Antibody substitutions at a mixed polar and hydrophobic site on a Bacillus protein

This site on the Bacillus group-specific protein asks an antibody to do several kinds of chemistry at once. Its strands and loops present hydrophobic side chains among carboxylates, amides and basic groups. Covering the greasy patches also takes water away from their polar neighbours, which then need hydrogen bonds or countercharges from the binder.

Target sequence: MSLKRKSESLNDLKSVIMFFIKDVKTDLFITTKGKKLYRANAYECKSEGLLCQVGDIDGGKTVLVEYPDIKRIEDKIEGIVYYEINE

Starting antibody Fv: VH: QVQLVQSGAEVKKPGASVKVSCKASGYTFTNYYIEWVRQAPRQGLEWMGEIIPYKGRTRLNQKFKDRVTMTRDTSTSTVYMELSSLRSEDTAVYYCARRDQRYGLAYWGQGTLVTVSS VL: DIVMTQTPLSLSVTPGQPASISCRSSQSLLFSDDFSFLYWYLHKPGQPPQLLIYEASNRLSGVPDRFSGSGSGTDFTLKISRVEAEDVGVYYCMQIKQLPFTFGGGTKVEIK

The two are predicted to dock like this:
Amino acid sequence: MSLKRKSESLNDLKSVIMFFIKDVKTDLFITTKGKKLYRANAYECKSEGLLCQVGDIDGGKTVLVEYPDIKRIEDKIEGIVYYEINE
Amino acid sequence: QVQLVQSGAEVKKPGASVKVSCKASGYTFTNYYIEWVRQAPRQGLEWMGEIIPYKGRTRLNQKFKDRVTMTRDTSTSTVYMELSSLRSEDTAVYYCARRDQRYGLAYWGQGTLVTVSS
Amino acid sequence: DIVMTQTPLSLSVTPGQPASISCRSSQSLLFSDDFSFLYWYLHKPGQPPQLLIYEASNRLSGVPDRFSGSGSGTDFTLKISRVEAEDVGVYYCMQIKQLPFTFGGGTKVEIK
Repeated sequence: MSLKRKSESLNDLKSVIMFFIKDVKTDLFITTKGKKLYRANAYECKSEGLLCQVGDIDGGKTVLVEYPDIKRIEDKIEGIVYYEINE
Repeated sequence: QVQLVQSGAEVKKPGASVKVSCKASGYTFTNYYIEWVRQAPRQGLEWMGEIIPYKGRTRLNQKFKDRVTMTRDTSTSTVYMELSSLRSEDTAVYYCARRDQRYGLAYWGQGTLVTVSS
Repeated sequence: DIVMTQTPLSLSVTPGQPASISCRSSQSLLFSDDFSFLYWYLHKPGQPPQLLIYEASNRLSGVPDRFSGSGSGTDFTLKISRVEAEDVGVYYCMQIKQLPFTFGGGTKVEIK
């Protein structure tokens, strides 16, 4: 079906970004450690985090989701979990 | 403001192909999937597939996979849907719509009637 | 594929009276315990489908408050508290949880 990857460290997250998600650009659900969900229509990989476009019925709204805050990154439609920290 | 404008109505014979265009404006074209939905006379709505303009990746309804091609031209902010080997049951209004992760399909093109008749 | 089943097939409603439309999915549309990937549309002749309700229960800005959606998981309802002439058309539920995206069979609402 789809590639799954789980990771707990910031270095693992940067590896996931470099090798698995930098070219996806769309369709990401990002869950933070504070349990906030960002449903990105699009994103850019910045040095500090993912700059996500979310909640866009009329025009773009962007949110920087910093890498240390990220708990999980997934493509829910394809059923791919790119990254997740938990036990 | 977000707008999707489709090409005009088409009349085709069985066995031909049709290519419908959908020109987007008012938003960043490469950031959103475009869905294609059709409605045949006296029938419900049927999802045909989608394209993300960024790299042109498509996801197609298996029912149409062998007959549908979706492409885009980022320089004109236009997506295309081509349906080949047309049959009379392909007579329908074809819609493009933009998908938002939260709001779904809130913005639609005006529709393109394709009539397939001998 | 997720099968979406709407009932009734049609409604004939006296103006000002309520209407209720049911949609049932063959699989749960729930994302975690948070929201359902269920959307309601009104399709009027000569116009594209119009989004009314997103994520089962959220009314899109500009949609009259006589429209309300409810339900979660597999069982969903669209209610119109007082049907008006402009509400005539075919109502569809749609899921975008998984491919292929699917619509219900439609419910035609008419004024009698």

All structures and effects of sequence changes are computed predictions, not measurements. Numbering is sequential along each chain, with no antibody scheme applied. Binder residues are labelled heavy or light, and the others belong to the target. Each variant is compared with the working design, the best so far, which at first is the starting antibody.

1. Light F101->Y is predicted to be damaging, and the working design keeps phenylalanine. In CDR-L3, that ring rests against I77 in a target loop, whereas tyrosine only grazes it. The hydrogen bond from heavy N31 to Q53 also disappears. The added hydroxyl probably needs space or a polar partner that this hydrophobic contact cannot supply.

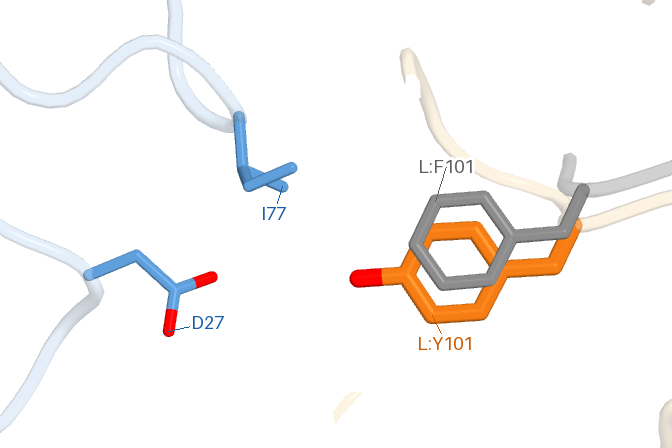
Light F101->Y near target D27 and I77, with the old side chain gray, the new one orange and target residues blue. In every panel, a dashed line is a polar contact in that particular model; the text counts only contacts that most of the models share.

2. Heavy N31->M, heavy Y103->V and light F31->E together are strongly disfavored by the calculation, and none is kept. Originally, heavy N31 in CDR-H1 touches A42 and hydrogen bonds to Q53, heavy Y103 in CDR-H3 lies along G55, D56 and I57, and light F31 in CDR-L1 covers F29, L37 and K76. The variant cannot be placed reliably on the target. Losing two rings and bringing a charge to a hydrophobic patch are plausible costs, but their shares cannot be separated.

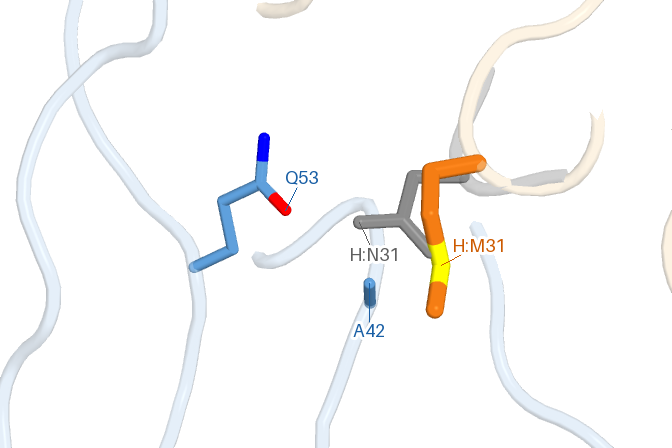
Heavy N31->M with target A42 and Q53.

3. With heavy Y32->T, predicted affinity decreases sharply, so tyrosine stays. Its ring in CDR-H1 lies against N41 and Q53, two amides on the target's strands. Threonine yields no dependable binding geometry, presumably because a short, branched side chain cannot span the same surface.

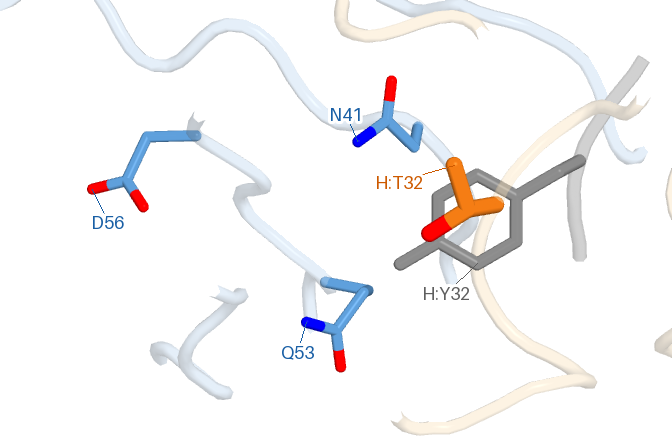
Heavy Y32->T with target N41, Q53 and D56.

4. Heavy R99->Y is expected to reduce affinity greatly and is discarded. The CDR-H3 arginine forms a salt bridge with D27, and with tyrosine the arrangement of the complex becomes uncertain. Tyrosine offers bulk and a hydroxyl but no positive charge, which suggests that D27 needs a countercharge when the antibody covers it.

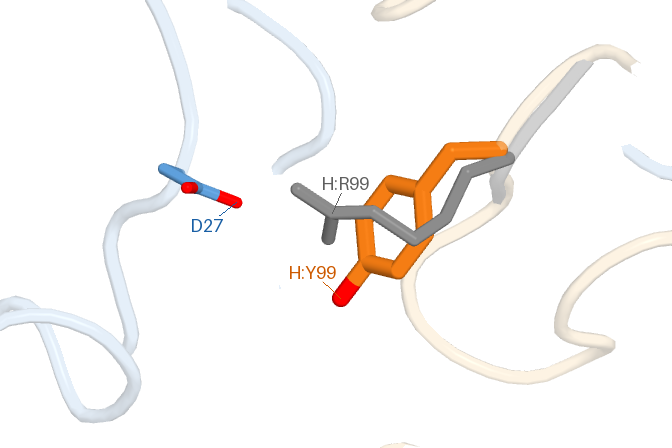
Heavy R99->Y near target D27, with the variant laid onto the earlier design's pose.

5. Combining heavy R99->N, heavy R102->Y and heavy Y103->I is predicted to be severely damaging, and the working design is unchanged. These CDR-H3 positions supply, respectively, the salt bridge to D27, contact with R39 despite the like charge, and cover for the loop from G55 to I57. No trustworthy complex emerges for the variant. Losing heavy R99 could be enough, given variant 4, though the other substitutions may contribute.

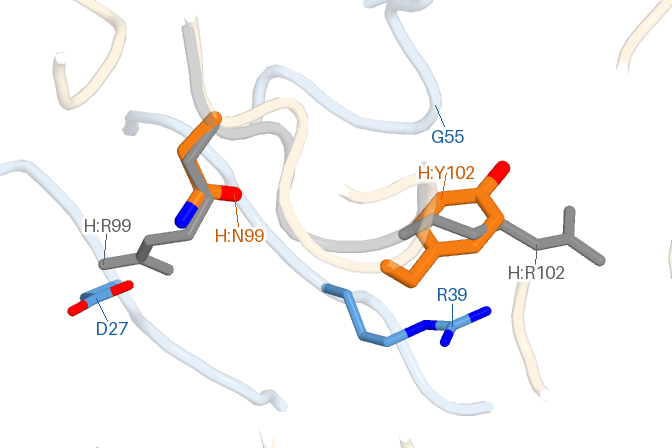
Heavy R102->Y and heavy R99->N overlaid on the earlier design's pose, with target D27, R39 and G55.

6. The calculation strongly disfavors light F101->N, which is dropped. A small amide replaces the ring against I77, and the antibody no longer has a well-defined placement. Since tyrosine also fares worse here, the position seems to need a side chain that is both large and nonpolar.

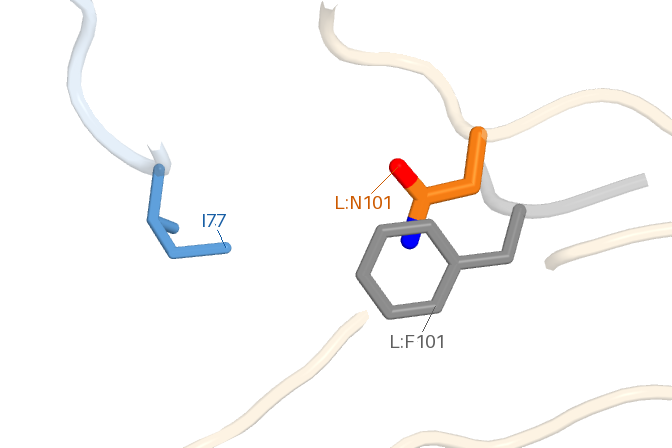
Light F101->N with target I77.

7. Heavy Q101->G brings a large decrease in predicted affinity, so glutamine remains. From CDR-H3 it nestles among D27, F29, R39 and N41, hydrogen bonding to D27 and, through its own backbone, to N41. With glycine, the binding mode is unresolved. Removing the side chain probably empties a central part of the interface and may also loosen the loop.

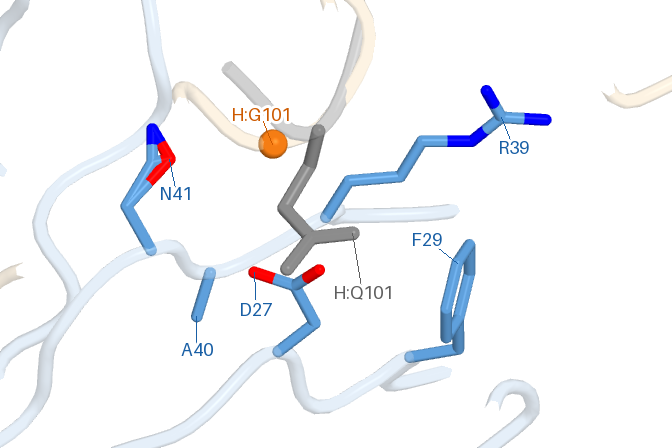
Heavy Q101->G with target D27, F29, R39, A40 and N41.

8. Heavy Y32->W, heavy R102->K and light D34->R are together predicted to be advantageous, and all three enter the working design. Tryptophan retains the contacts with N41 and Q53 and extends to G59 and G60, where the absence of side chains lets a flat ring approach the backbone. Heavy K102 still sits against the like-charged R39. In CDR-L1, light D34 only brushes L37, while arginine lies against it and hydrogen bonds to the K35 backbone. Elsewhere, heavy R57 gains a hydrogen bond to T26 as heavy I52 loses contact with it. The tryptophan and the new arginine are both plausible contributors, but this variant isolates neither.

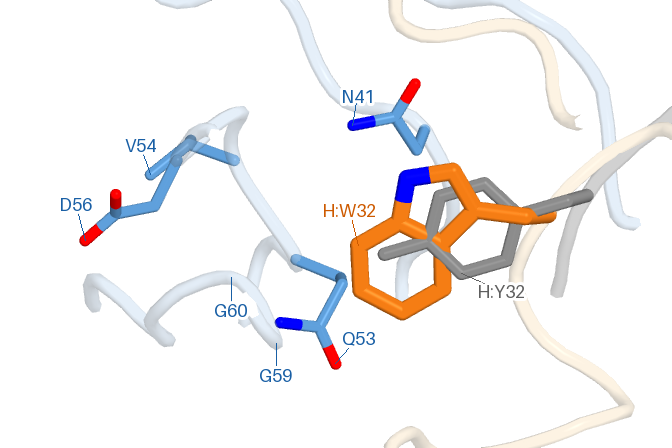
Heavy Y32->W with target N41, Q53, G59 and G60 among the residues shown.

9. Light F31->Y is expected to enhance affinity and is carried forward. In the working design, the phenylalanine contacts F29, L37 and E74. Tyrosine preserves all three and adds a hydrogen bond to E74, although heavy R57 loses its bond to T26. The likely advantage is that one side chain now serves both the hydrophobic patch and the carboxylate at its edge.

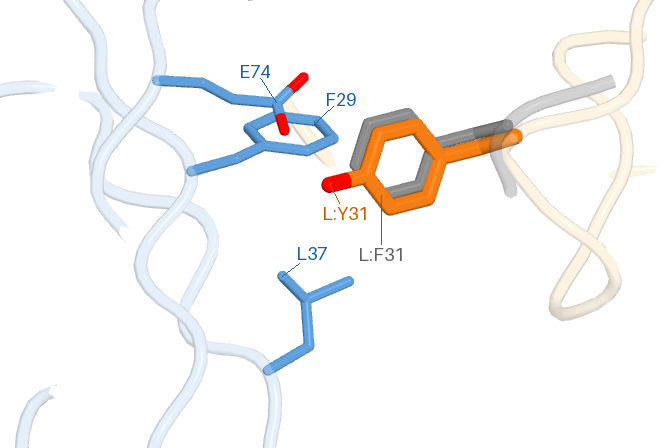
Light F31->Y with target F29, L37 and E74.

10. Predicted affinity decreases with light R34->G, so arginine is retained. Glycine gives up both the K35 backbone bond and the packing against L37. Neighbouring light D33 picks up contact with L37 and a salt bridge to R39, but heavy K102 parts from R39 and heavy Q101 loses a bond to the A40 backbone. The arginine's reach appears useful, both directly and perhaps in keeping nearby contacts in register.

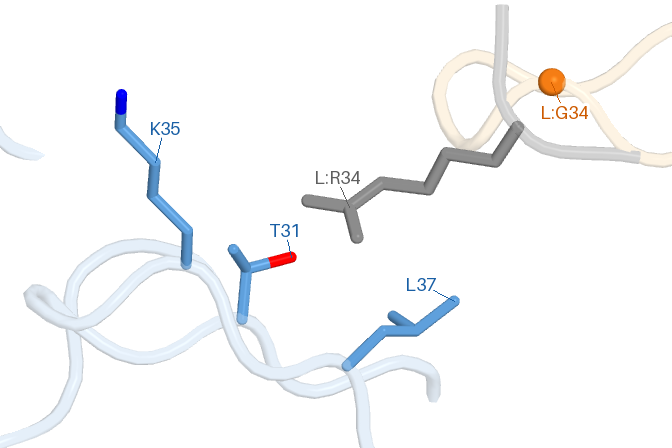
Light R34->G with target T31, K35 and L37.

11. Heavy N31->D is predicted to be tolerated, with essentially no change, and the working design keeps asparagine. Both residues touch A42. Aspartate loses the hydrogen bond that asparagine now makes to K25, while heavy Y107 gains one to D58. Either the K25 bond is worth little or the new bond offsets it.

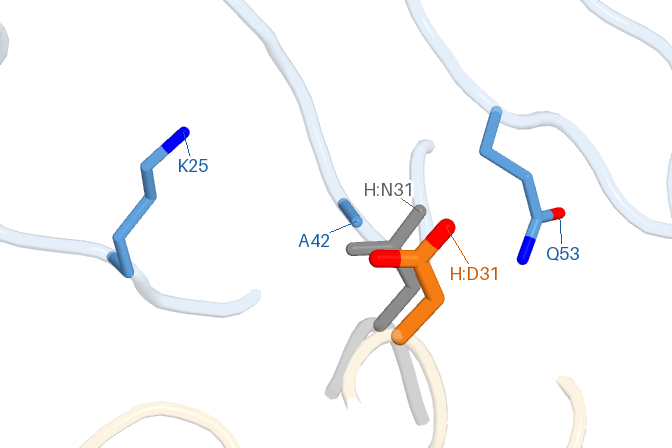
Heavy N31->D with target K25, A42 and Q53.

12. Heavy R98->N, heavy Y107->L and light F37->E are disfavored by the calculation as a group and are not adopted. In CDR-H3, heavy R98 pairs with D56, and heavy Y107 lies against I57 and bonds to its backbone. Neither replacement holds a lasting contact. In CDR-L1, light E37 keeps the phenylalanine's contact with K76 and adds a salt bridge to it, but leaves F29. Heavy Y33 gains bonds to D27 and light Y31 reaches K76, while heavy W32 loses Q53 and heavy Q101 its A40 bond. The gains apparently fail to repay the losses, though no single substitution can be blamed.

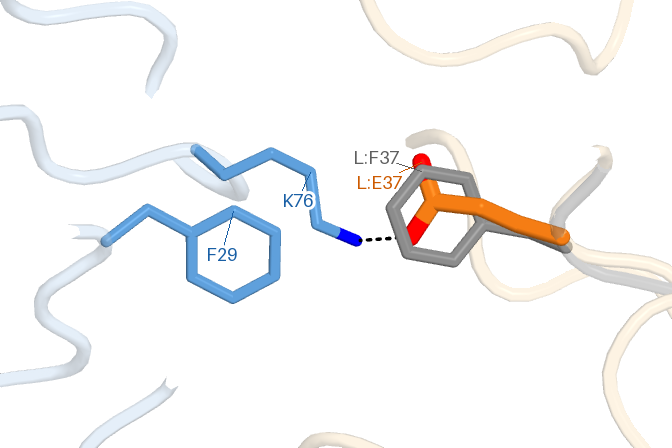
Light F37->E with target F29 and K76.

13. The set of heavy Y33->F, heavy Y54->Q and heavy R59->I is expected to reduce affinity and is left behind. In CDR-H1, phenylalanine meets D27 as tyrosine does. The visible losses are in CDR-H2, where glutamine fails to maintain the ring's contact with K25. Isoleucine also gives up the arginine's salt bridge to E78 and scarcely reaches I77. These losses offer a reasonable explanation without excluding a cost from the missing hydroxyl of heavy Y33.

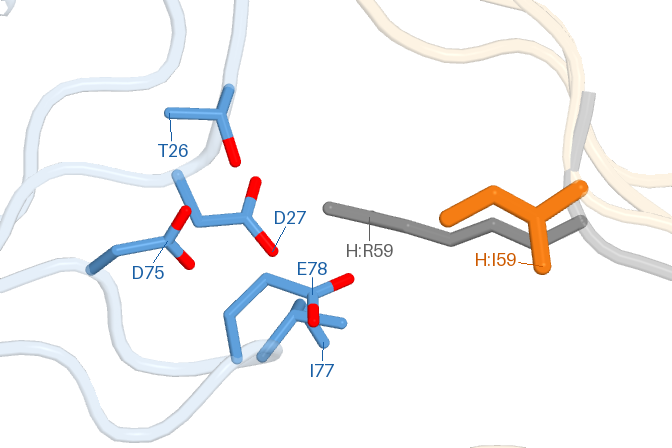
Heavy R59->I with target T26, D27, D75, I77 and E78.

14. For light Y31->K, predicted affinity decreases steeply, and tyrosine stays. Lysine retains contact with F29 but loses L37 and E74, forming no salt bridge to replace the hydrogen bond. New contacts from heavy Y33 to T26, heavy K55 to D23 and heavy Q101 to K76 do not compensate. The patch seems to require a broad ring, which a flexible, charged chain imitates poorly even with an acid nearby.

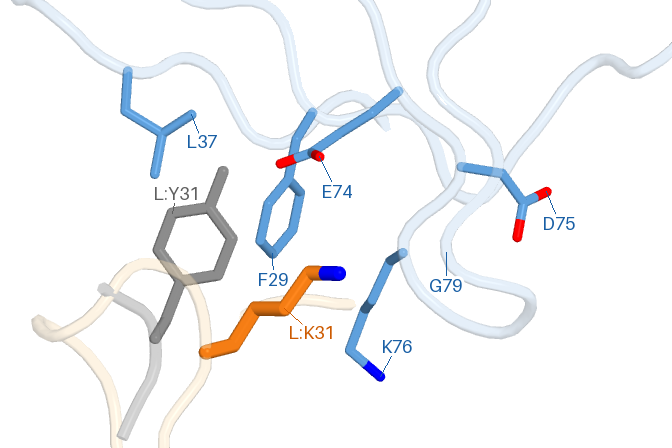
Light Y31->K with target residues including F29, L37, E74 and K76.

15. Heavy R59->M is predicted to be damaging and is not kept. Arginine lies against I77 and pairs with E78, whereas methionine makes no persistent contact. Heavy I52 regains T26, and heavy W32 loses Q53. This single substitution supports what variant 13 suggests: a hydrophobic side chain is probably insufficient beside this acidic loop, where the charge may hold the arginine's stem against I77.

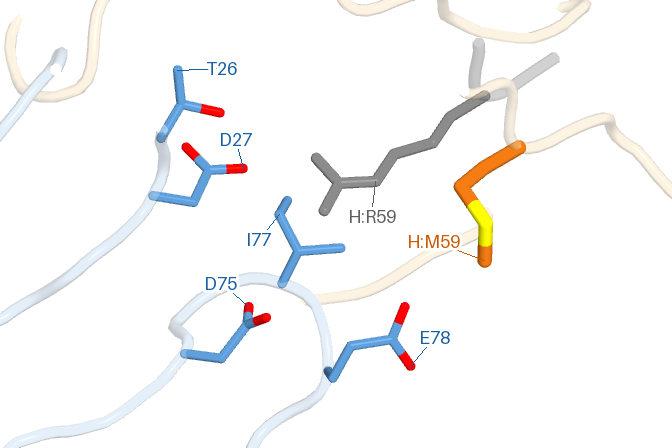
Heavy R59->M with target T26, D27, D75, I77 and E78.

16. Heavy I52->Y is favored by the calculation and joins the working design. The CDR-H2 isoleucine makes only glancing contact with K25. Tyrosine lies against both K25 and T26 and hydrogen bonds to the N41 backbone. Heavy Y33 also gains a bond to T26, and heavy R57 comes against E78. The longer side chain appears to fill underused space while delivering its hydroxyl to a polar partner.

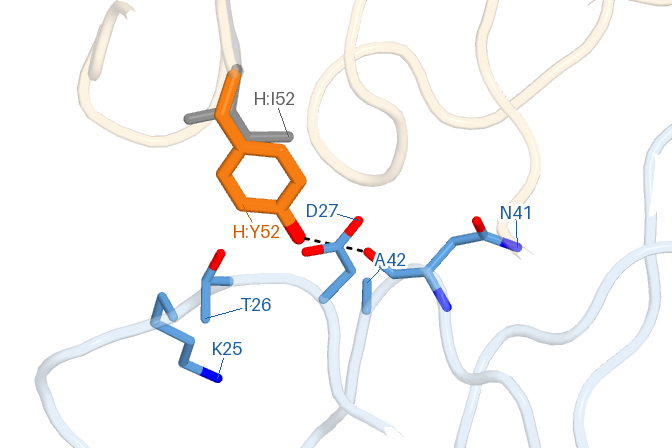
Heavy I52->Y with target K25, T26, D27, N41 and A42.

The best design overall carries heavy Y32->W, heavy I52->Y, heavy R102->K, light F31->Y and light D34->R. The calculation strongly favors it over the start, although its modelled interface is only moderately certain.

Final sequence: VH: QVQLVQSGAEVKKPGASVKVSCKASGYTFTNWYIEWVRQAPRQGLEWMGEIYPYKGRTRLNQKFKDRVTMTRDTSTSTVYMELSSLRSEDTAVYYCARRDQKYGLAYWGQGTLVTVSS VL: DIVMTQTPLSLSVTPGQPASISCRSSQSLLYSDRFSFLYWYLHKPGQPPQLLIYEASNRLSGVPDRFSGSGSGTDFTLKISRVEAEDVGVYYCMQIKQLPFTFGGGTKVEIK

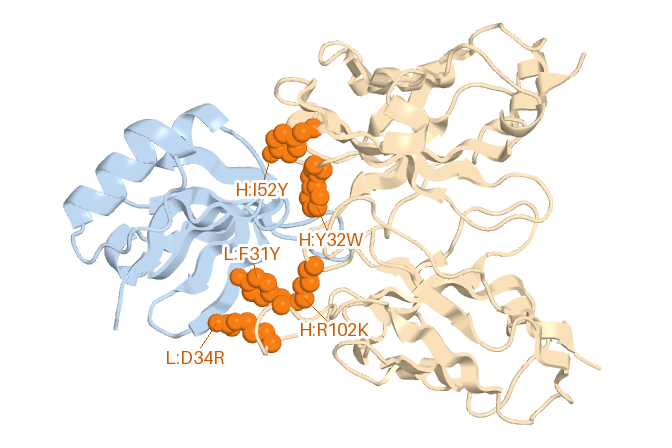
The final complex, with the target pale blue, the binder pale orange and side chains that differ from the start as orange spheres.

For this target, the predictions favor a polar centre flanked by aromatic rings. At the centre, heavy R99 supplies the countercharge for D27, and heavy Q101 fits among D27, F29, R39 and N41. Around them, the preferred side chains are a large aromatic at heavy 32 over N41 and Q53, phenylalanine at light 101 against I77, and tyrosines at light 31 and heavy 52, where each can both pack and hydrogen bond. Arginine is favored at heavy 59 beside E78 and at light 34 beside L37 and the K35 backbone. Heavy 31 accepts asparagine or aspartate, while the separate merits of heavy W32 and heavy K102 remain unresolved.

The predictions argue against shrinking heavy 32 or heavy 101, exchanging those three arginines for neutral residues, or putting a charge in place of the ring over F29 and L37. An added hydroxyl is favored where it finds a partner, as at light 31 beside E74, and disfavored at light 101, where the contact is with hydrophobic I77.